# Reading a Minibinder's Interface with Prp

The target is Prp, a ribosomal processing cysteine protease from Ruminococcus. Its site is largely helical, with hydrophobic side chains interspersed among polar and charged ones.

Target sequence: MTKVDFLLHDGLITGFTITDHAEYGEEGSDILCAAISSAAYMTVNTITDILGIVVGVEVKDGYMEVKLEEEDAPKAKTILDGFQLHIQGLKEEYDEFIKIKISEV

Starting 91-residue minibinder: SSGSDSDEELEEEIELLEIAIAAFERGYELQEAAYEKAKKELKDAKDNGDDDDEIEELEAKVDGIYKALKAYKRTIKLLKELLEEKKEELS

Backbone model:
Amino acid sequence: MTKVDFLLHDGLITGFTITDHAEYGEEGSDILCAAISSAAYMTVNTITDILGIVVGVEVKDGYMEVKLEEEDAPKAKTILDGFQLHIQGLKEEYDEFIKIKISEV
Amino acid sequence: SSGSDSDEELEEEIELLEIAIAAFERGYELQEAAYEKAKKELKDAKDNGDDDDEIEELEAKVDGIYKALKAYKRTIKLLKELLEEKKEELS
């Protein structure tokens, strides 16, 4: 089970968290975790290296957290909305392995 | 002039969409390479007569990567549709 929590403020994504609870013997879970992580790093790298925006990133075992300053969220809106669309598409394919949550901050 | 200010905002939105599309297209290309590699692994396992459990595991891997490719195609399609809408607003 992988949980992706989108952090919203005034309708703008200001961050997200990815929590992975690896289950023994779940092959779909491993492939899904890799797909989500790859898209998350692509999103972060685009924000930092292409858009020039400072991003707070924390990575631990089974946990990734990405946060932007509220003032920067409008500048990164398009790529972050694209990431959300992508995770929704993965959920359509991996319905039982992904939980999507929206948290207002 | 008023049209120029609105056009500048639309041009910026278009540029941001083009950046996002390029990012997802690169992600698609990397997943496509992983897909081709996984298909080769499956073919080699079948040709080598590997056991059924190994073949089932590789089939699940190929299927999972294919589903990730479908998600990339959907994301790129939706972003390109939005890009076209912004370009029409500019014209």

Every structure here, and every gain, loss or tie, is computed rather than measured.

The binder's first helix lies against target Met42, Ile50, Thr78 and Ile79, while its second follows the target from Leu85 to Tyr94. Each mutant is made from, and compared with, the best design so far: the incumbent. Mutations carry forward only when a mutant takes its place.

## Mutant 1

Is A23G/L79M affinity-enhancing, affinity-reducing or neutral?

Result: Strongly affinity-reducing, by prediction. Binder Ala23 rests on target Met42, and binder Leu79 grazes target Gly82 and Leu85. The mutant has no reliable docked arrangement. Glycine may cost both packing and helix stability, but methionine could share the blame.

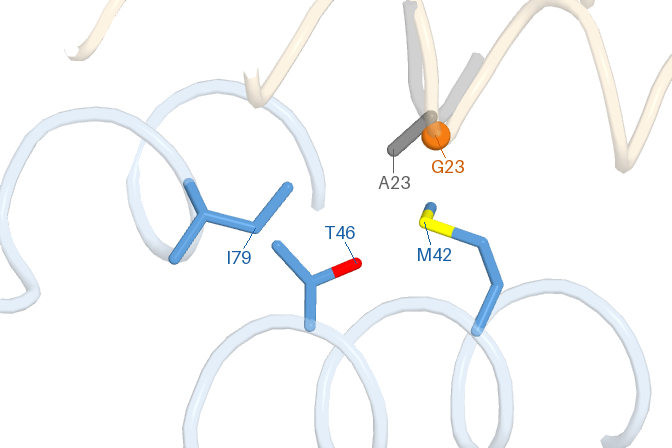
A23G beside target Met42, Thr46 and Ile79, with the old side chain gray, the new orange and target residues blue. In every panel, a dashed line is a polar contact in that particular model; only those that persist from model to model count as bonds in the text.

## Mutant 2

Would dropping A20W/K67Y mean missing a better binder?

Result: No; predicted binding declines sharply. Binder Ala20 meets target Ile79, and binder Lys67 lies along target Glu93 and Tyr94. The mutant cannot be placed confidently. Tryptophan may be too bulky, while tyrosine removes a positive charge beside a glutamate.

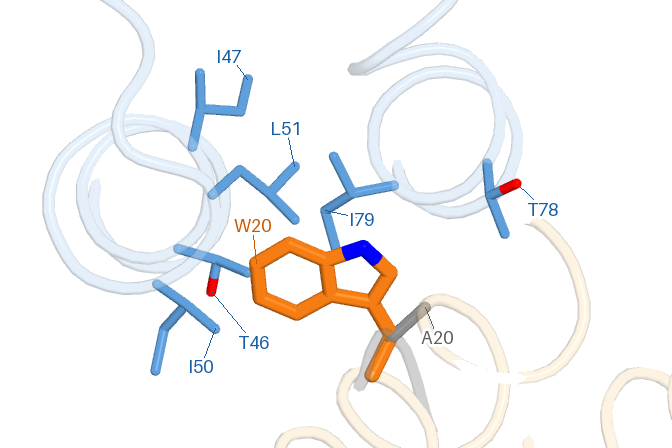
A20W overlaid on the earlier pose, near target Ile50, Leu51 and Ile79.

## Mutant 3

True or false: L17F/A23D/F24W/K67E and the incumbent bind about equally?

Result: False; the mutant is predicted to bind far worse. The original residues touch target Thr78, Met42, His86 and Glu93, among others, and their replacements' contacts are uncertain. Carboxylates beside nonpolar Met42 and acidic Glu93 are plausible liabilities, as are the larger rings.

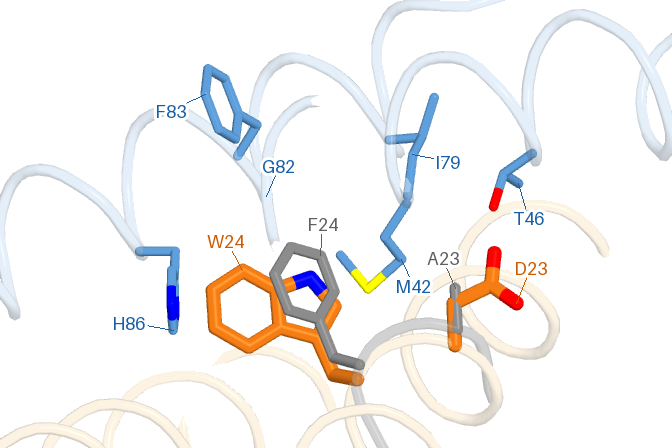
F24W and A23D overlaid on the earlier pose, near target Met42, Ile79 and His86.

## Mutant 4

How does K77R alter the interaction?

Result: The modelled interaction is greatly enhanced, and this mutant becomes the incumbent. Neither lysine nor arginine at this second-helix position holds a lasting contact with the target, so the contacts do not explain the gain.

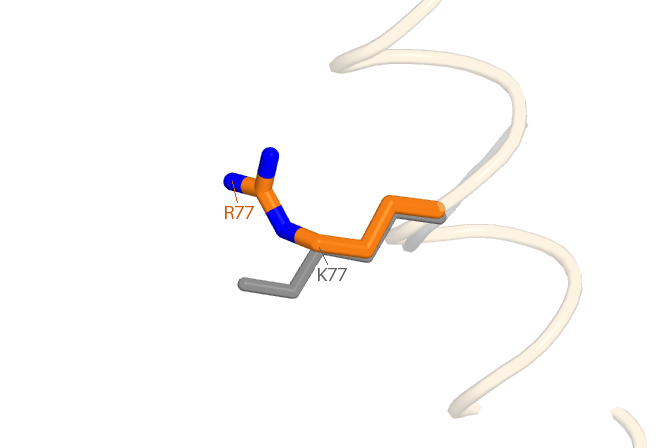
K77R, with no target residue close enough to draw.

## Mutant 5

Would Y72F make a stronger or weaker binder?

Result: Weaker, in the prediction. Binder Tyr72 sits against target His86. Phenylalanine keeps that contact and adds target Met42, while binder Ala23 gains target Thr46. Extra packing does not account for a loss; perhaps the hydroxyl suits these partly polar surroundings.

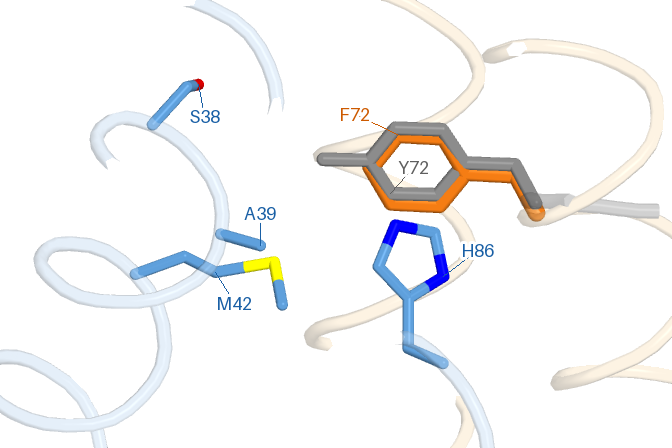
Y72F near target Ser38, Met42 and His86.

## Mutant 6

How would you categorise the effect of E57K/Y72V on affinity?

Result: A large predicted reduction. Binder Glu57 starts out near target Glu27, so lysine might relieve repulsion, yet no dependable complex emerges. Valine may be too short to replace the binder's ring against target His86, though neither mutation is tested alone.

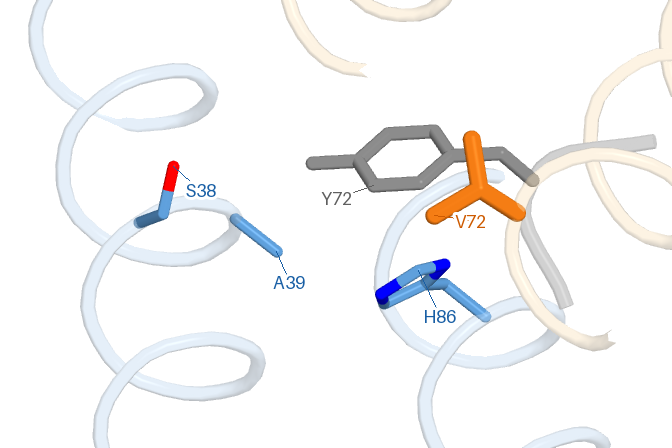
Y72V near target Ser38, Ala39 and His86.

## Mutant 7

If L16W/E56D/Y72N/T75D leaves the panel, is a better binder lost?

Result: No; computed binding falls steeply, and the mutant's placement is unresolved. In the incumbent, Leu16 touches target Thr78, Glu56 has no steady partner, and Tyr72 and Thr75 both meet target His86, the threonine through a hydrogen bond. Changing both of these histidine partners may be costly.

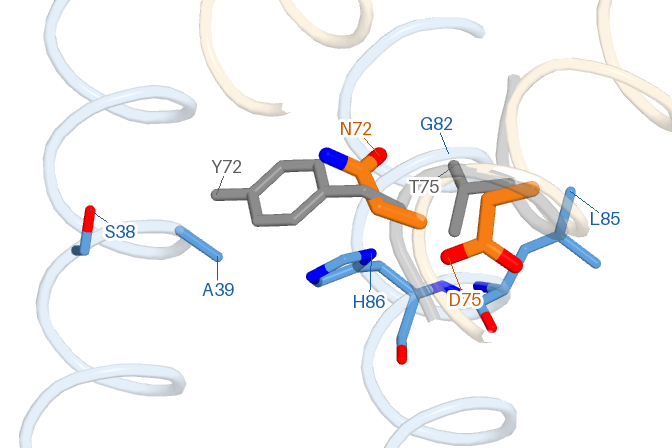
T75D and Y72N overlaid on the earlier pose, near target Leu85 and His86.

## Mutant 8

Claim: G27I/R74H binds about as well as the incumbent. True or false?

Result: False; expect much weaker binding. Binder Gly27 skims target Met42. Binder Arg74 hydrogen-bonds to the target's Leu85 backbone and forms a salt bridge with its Glu92. Histidine probably cannot span these, and isoleucine may crowd the methionine, but there is no trustworthy mutant structure to check.

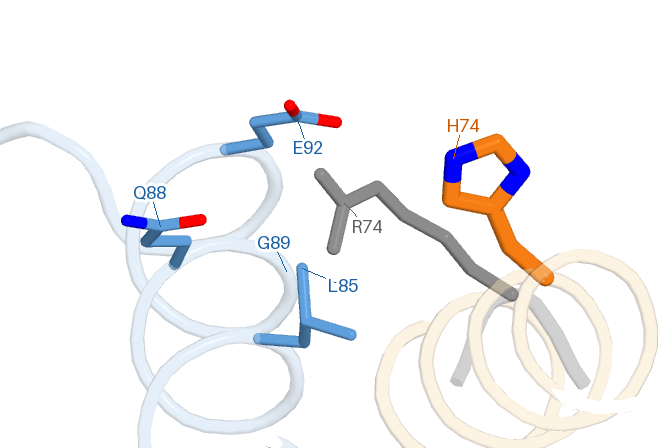
R74H overlaid on the earlier pose, near target Leu85, Gly89 and Glu92.

## Mutant 9

What does A20L/G27N/K61L/A68V do to the interaction?

Result: It is predicted to enhance it, and all four mutations carry forward. Binder Leu20 keeps the contact with target Ile79, while binder Asn27 leans on target Met42 and hydrogen-bonds to target Ser38. Binder Leu61 and Val68 firm up glancing contacts with target Ile31 and Ala35, respectively. Although binder Phe24 loses target Ile79, the set seems to fill loose spaces; no single mutation can claim the credit.

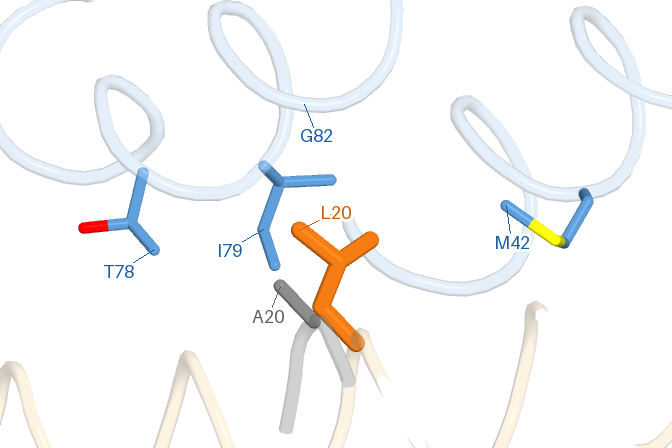
A20L near target Met42, Thr78 and Ile79.

## Mutant 10

With R74E, would you call the binder stronger or weaker?

Result: Far weaker, as modelled, with no convincing bound position. Glutamate cannot donate arginine's hydrogen bond to the target's Leu85 backbone, and it probably turns attraction to target Glu92 into repulsion.

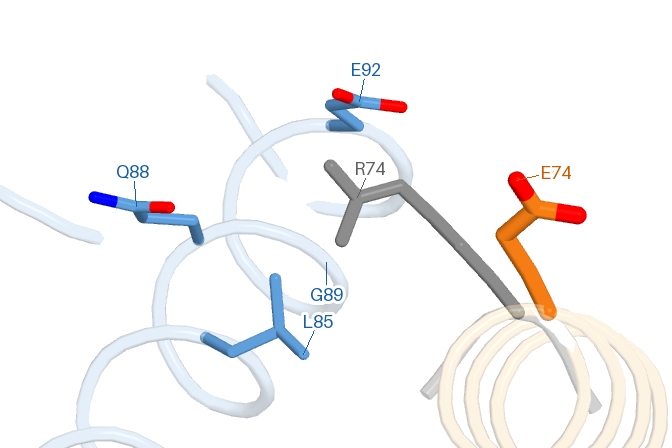
R74E overlaid on the earlier pose, near target Leu85, Gly89 and Glu92.

## Mutant 11

Does L78K raise affinity, lower it or neither?

Result: Neither, by computation, so the incumbent stays. Binder Lys78 touches target Leu85 as leucine does, presumably through its hydrocarbon stem. The hydrogen bond from binder Asn27 to target Ser38 disappears without evident cost.

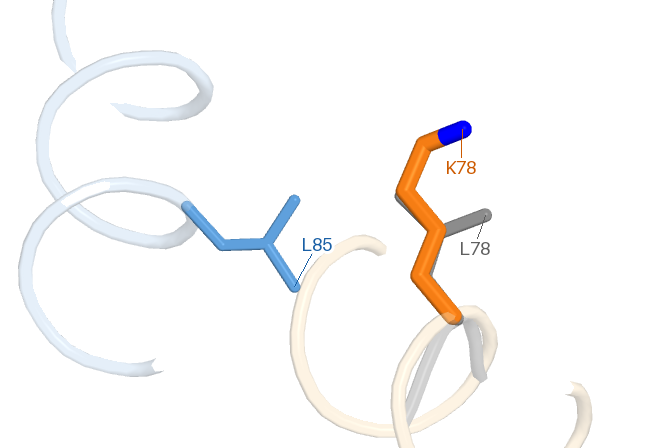
L78K beside target Leu85.

## Mutant 12

Would setting K87Q aside sacrifice a better binder?

Result: No; predicted binding is about the same. Near the end of the binder's second helix, neither side chain steadily engages the target, which fits a neutral outcome.

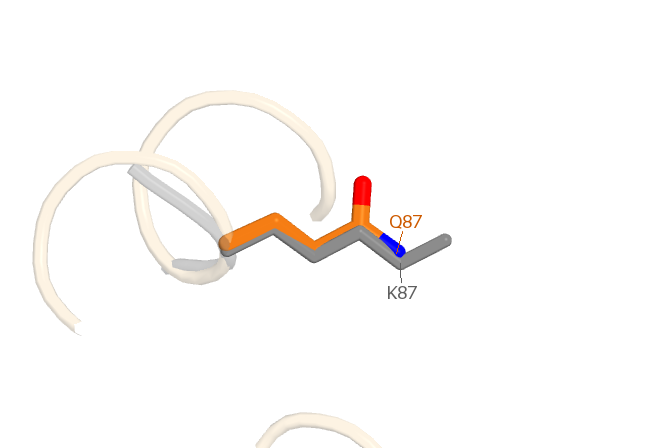
K87Q, with no target residue within drawing range.

## Mutant 13

True or false: E13K/L16F/F24L/Y72H roughly matches the incumbent?

Result: False; modelled binding is far worse. Binder Glu13 and Leu16 lie by target Thr78, while binder Phe24 spans target Met42, Gly82 and His86, sharing the last with binder Tyr72. Shrinking both aromatics may undermine this patch, but four mutations and uncertain docking leave the cause open.

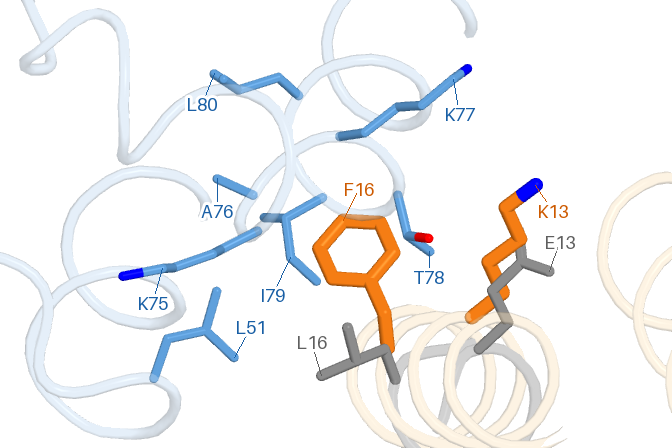
L16F and E13K overlaid on the earlier pose, near target Lys75, Thr78 and Ile79.

## Mutant 14

How does L16D/Y72F change the interaction?

Result: The predicted interaction is essentially unaltered, and neither mutation is kept. Binder Asp16 still meets target Thr78 and binder Phe72 still meets target His86, though the hydrogen bond to target Ser38 goes. Since Y72F alone is unfavorable in mutant 5, either aspartate compensates or the newer background is more forgiving.

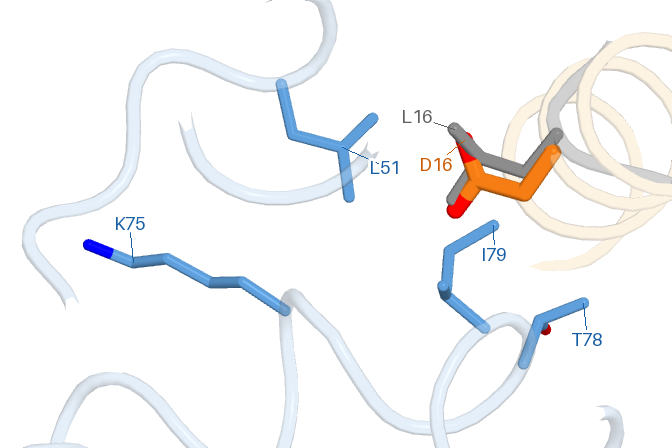
L16D near target Leu51, Lys75 and Thr78.

## Mutant 15

Is the L16D/Q31F binder stronger or weaker?

Result: Stronger, by prediction, making it the incumbent. Binder Gln31 has no consistent contact, whereas Phe31 settles against target Ala35 and Ser38, whose small side chains may leave room for a ring. Binder Asp16 retains target Thr78, and binder Asn27 loses its hydrogen bond to Ser38. The added packing is an attractive explanation, but Q31F is not tested alone.

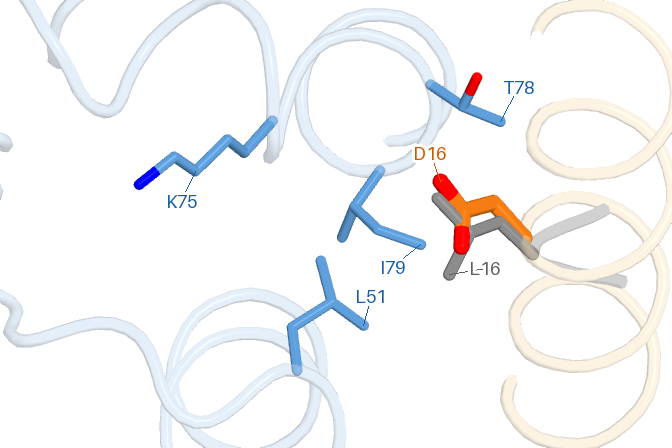
L16D with target Lys75, Thr78 and Ile79.

## Mutant 16

Is R74Y affinity-enhancing, affinity-reducing or neutral?

Result: Affinity-reducing, as computed. Binder Tyr74 keeps none of arginine's contacts with target Leu85, Gly89 and Glu92, and binder Ala71 also loses Gly89. Together with the histidine and glutamate mutants, this suggests that the position needs arginine's reach and positive charge.

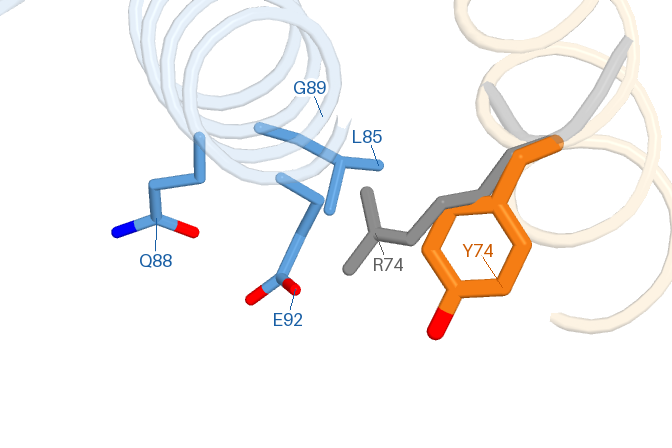
R74Y near target Leu85, Gly89 and Glu92.

## Mutant 17

Would we overlook a better binder by discarding L17H/T75I?

Result: No; expected binding drops markedly. Binder His17 still touches target Thr78, but binder Ile75, lacking a hydroxyl, trades the hydrogen bond to target His86 for packing against target Leu85. Binder Arg74 loses its bond to that leucine's backbone, and both it and binder Ala71 leave target Gly89. The second helix may be shifting, though the two mutations' effects are not separated.

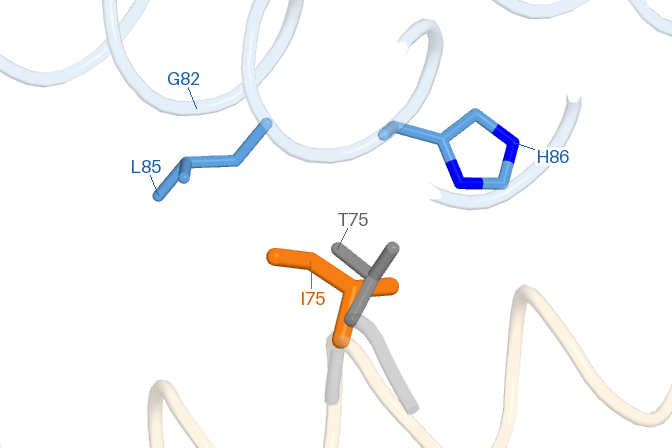
T75I near target Gly82, Leu85 and His86.

## Mutant 18

Claim: L20I/A23L/Y72W/L79M and the incumbent bind about equally. True or false?

Result: False; predicted binding is far worse. Binder Ile20, Trp72 and Met79 add contacts with target Thr78, Met42 and Gly82, respectively. However, binder position 23 loses target Met42, binder Ile19 loses target Ile50, and binder Phe24 exchanges target His86 for target Ile79. The combined bulk may disturb an already close fit.

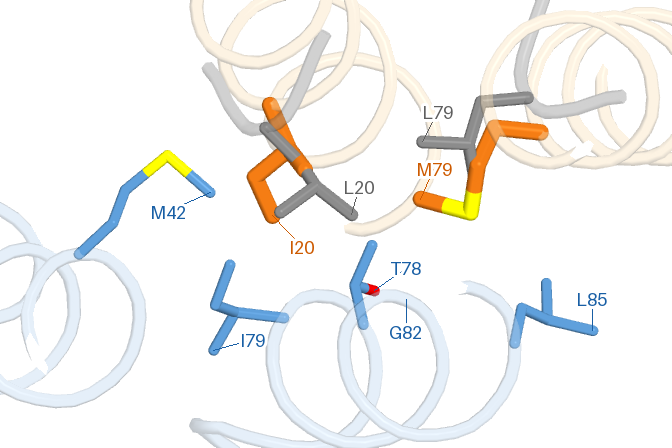
L20I and L79M near target Thr78, Ile79, Gly82 and Leu85.

## What the target wants

The best design is mutant 15, carrying L16D/A20L/G27N/Q31F/K61L/A68V/K77R. It is predicted to bind far better than the start, with a confidently modelled interface.

Final sequence: SSGSDSDEELEEEIEDLEILIAAFERNYELFEAAYEKAKKELKDAKDNGDDDDEIEELEALVDGIYKVLKAYKRTIRLLKELLEEKKEELS

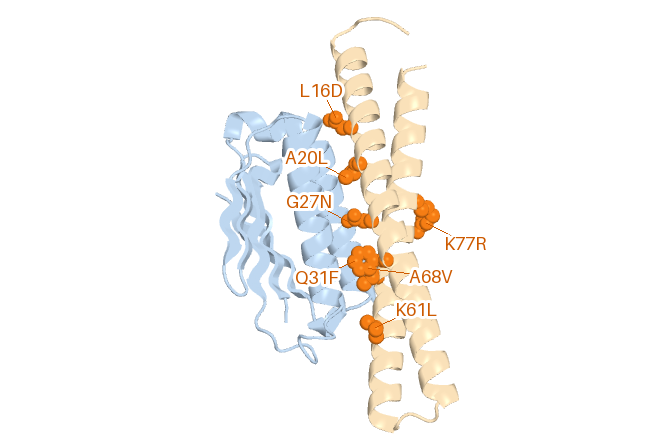
The final complex, with the target pale blue, the binder pale orange and side chains that differ from the start as orange spheres.

On the binder's second helix, the predictions most clearly favor Arg74, reaching the target's Leu85 backbone and Glu92, and Arg77, whose benefit is unexplained. They also support Thr75 hydrogen-bonded to target His86, with Tyr72 alongside, although phenylalanine is tolerated in one combination. Binder Lys67 and Lys70 complement target Glu93, and position 78 accepts leucine or lysine.

On the first helix, the favored designs keep a small Ala23 and an aromatic Phe24 against target Met42, while position 16 accepts leucine or aspartate. Across both helices, gains accompany fuller side chains: binder Leu20, Asn27, Phe31, Leu61 and Val68, each supported only in combination.

The predictions argue against replacing binder Arg74, especially with an acid. More tentatively, they advise avoiding tryptophan at binder positions 20, 24 and 72, changes to Ala23, and loss of the ring at 72 or the hydroxyl at 75.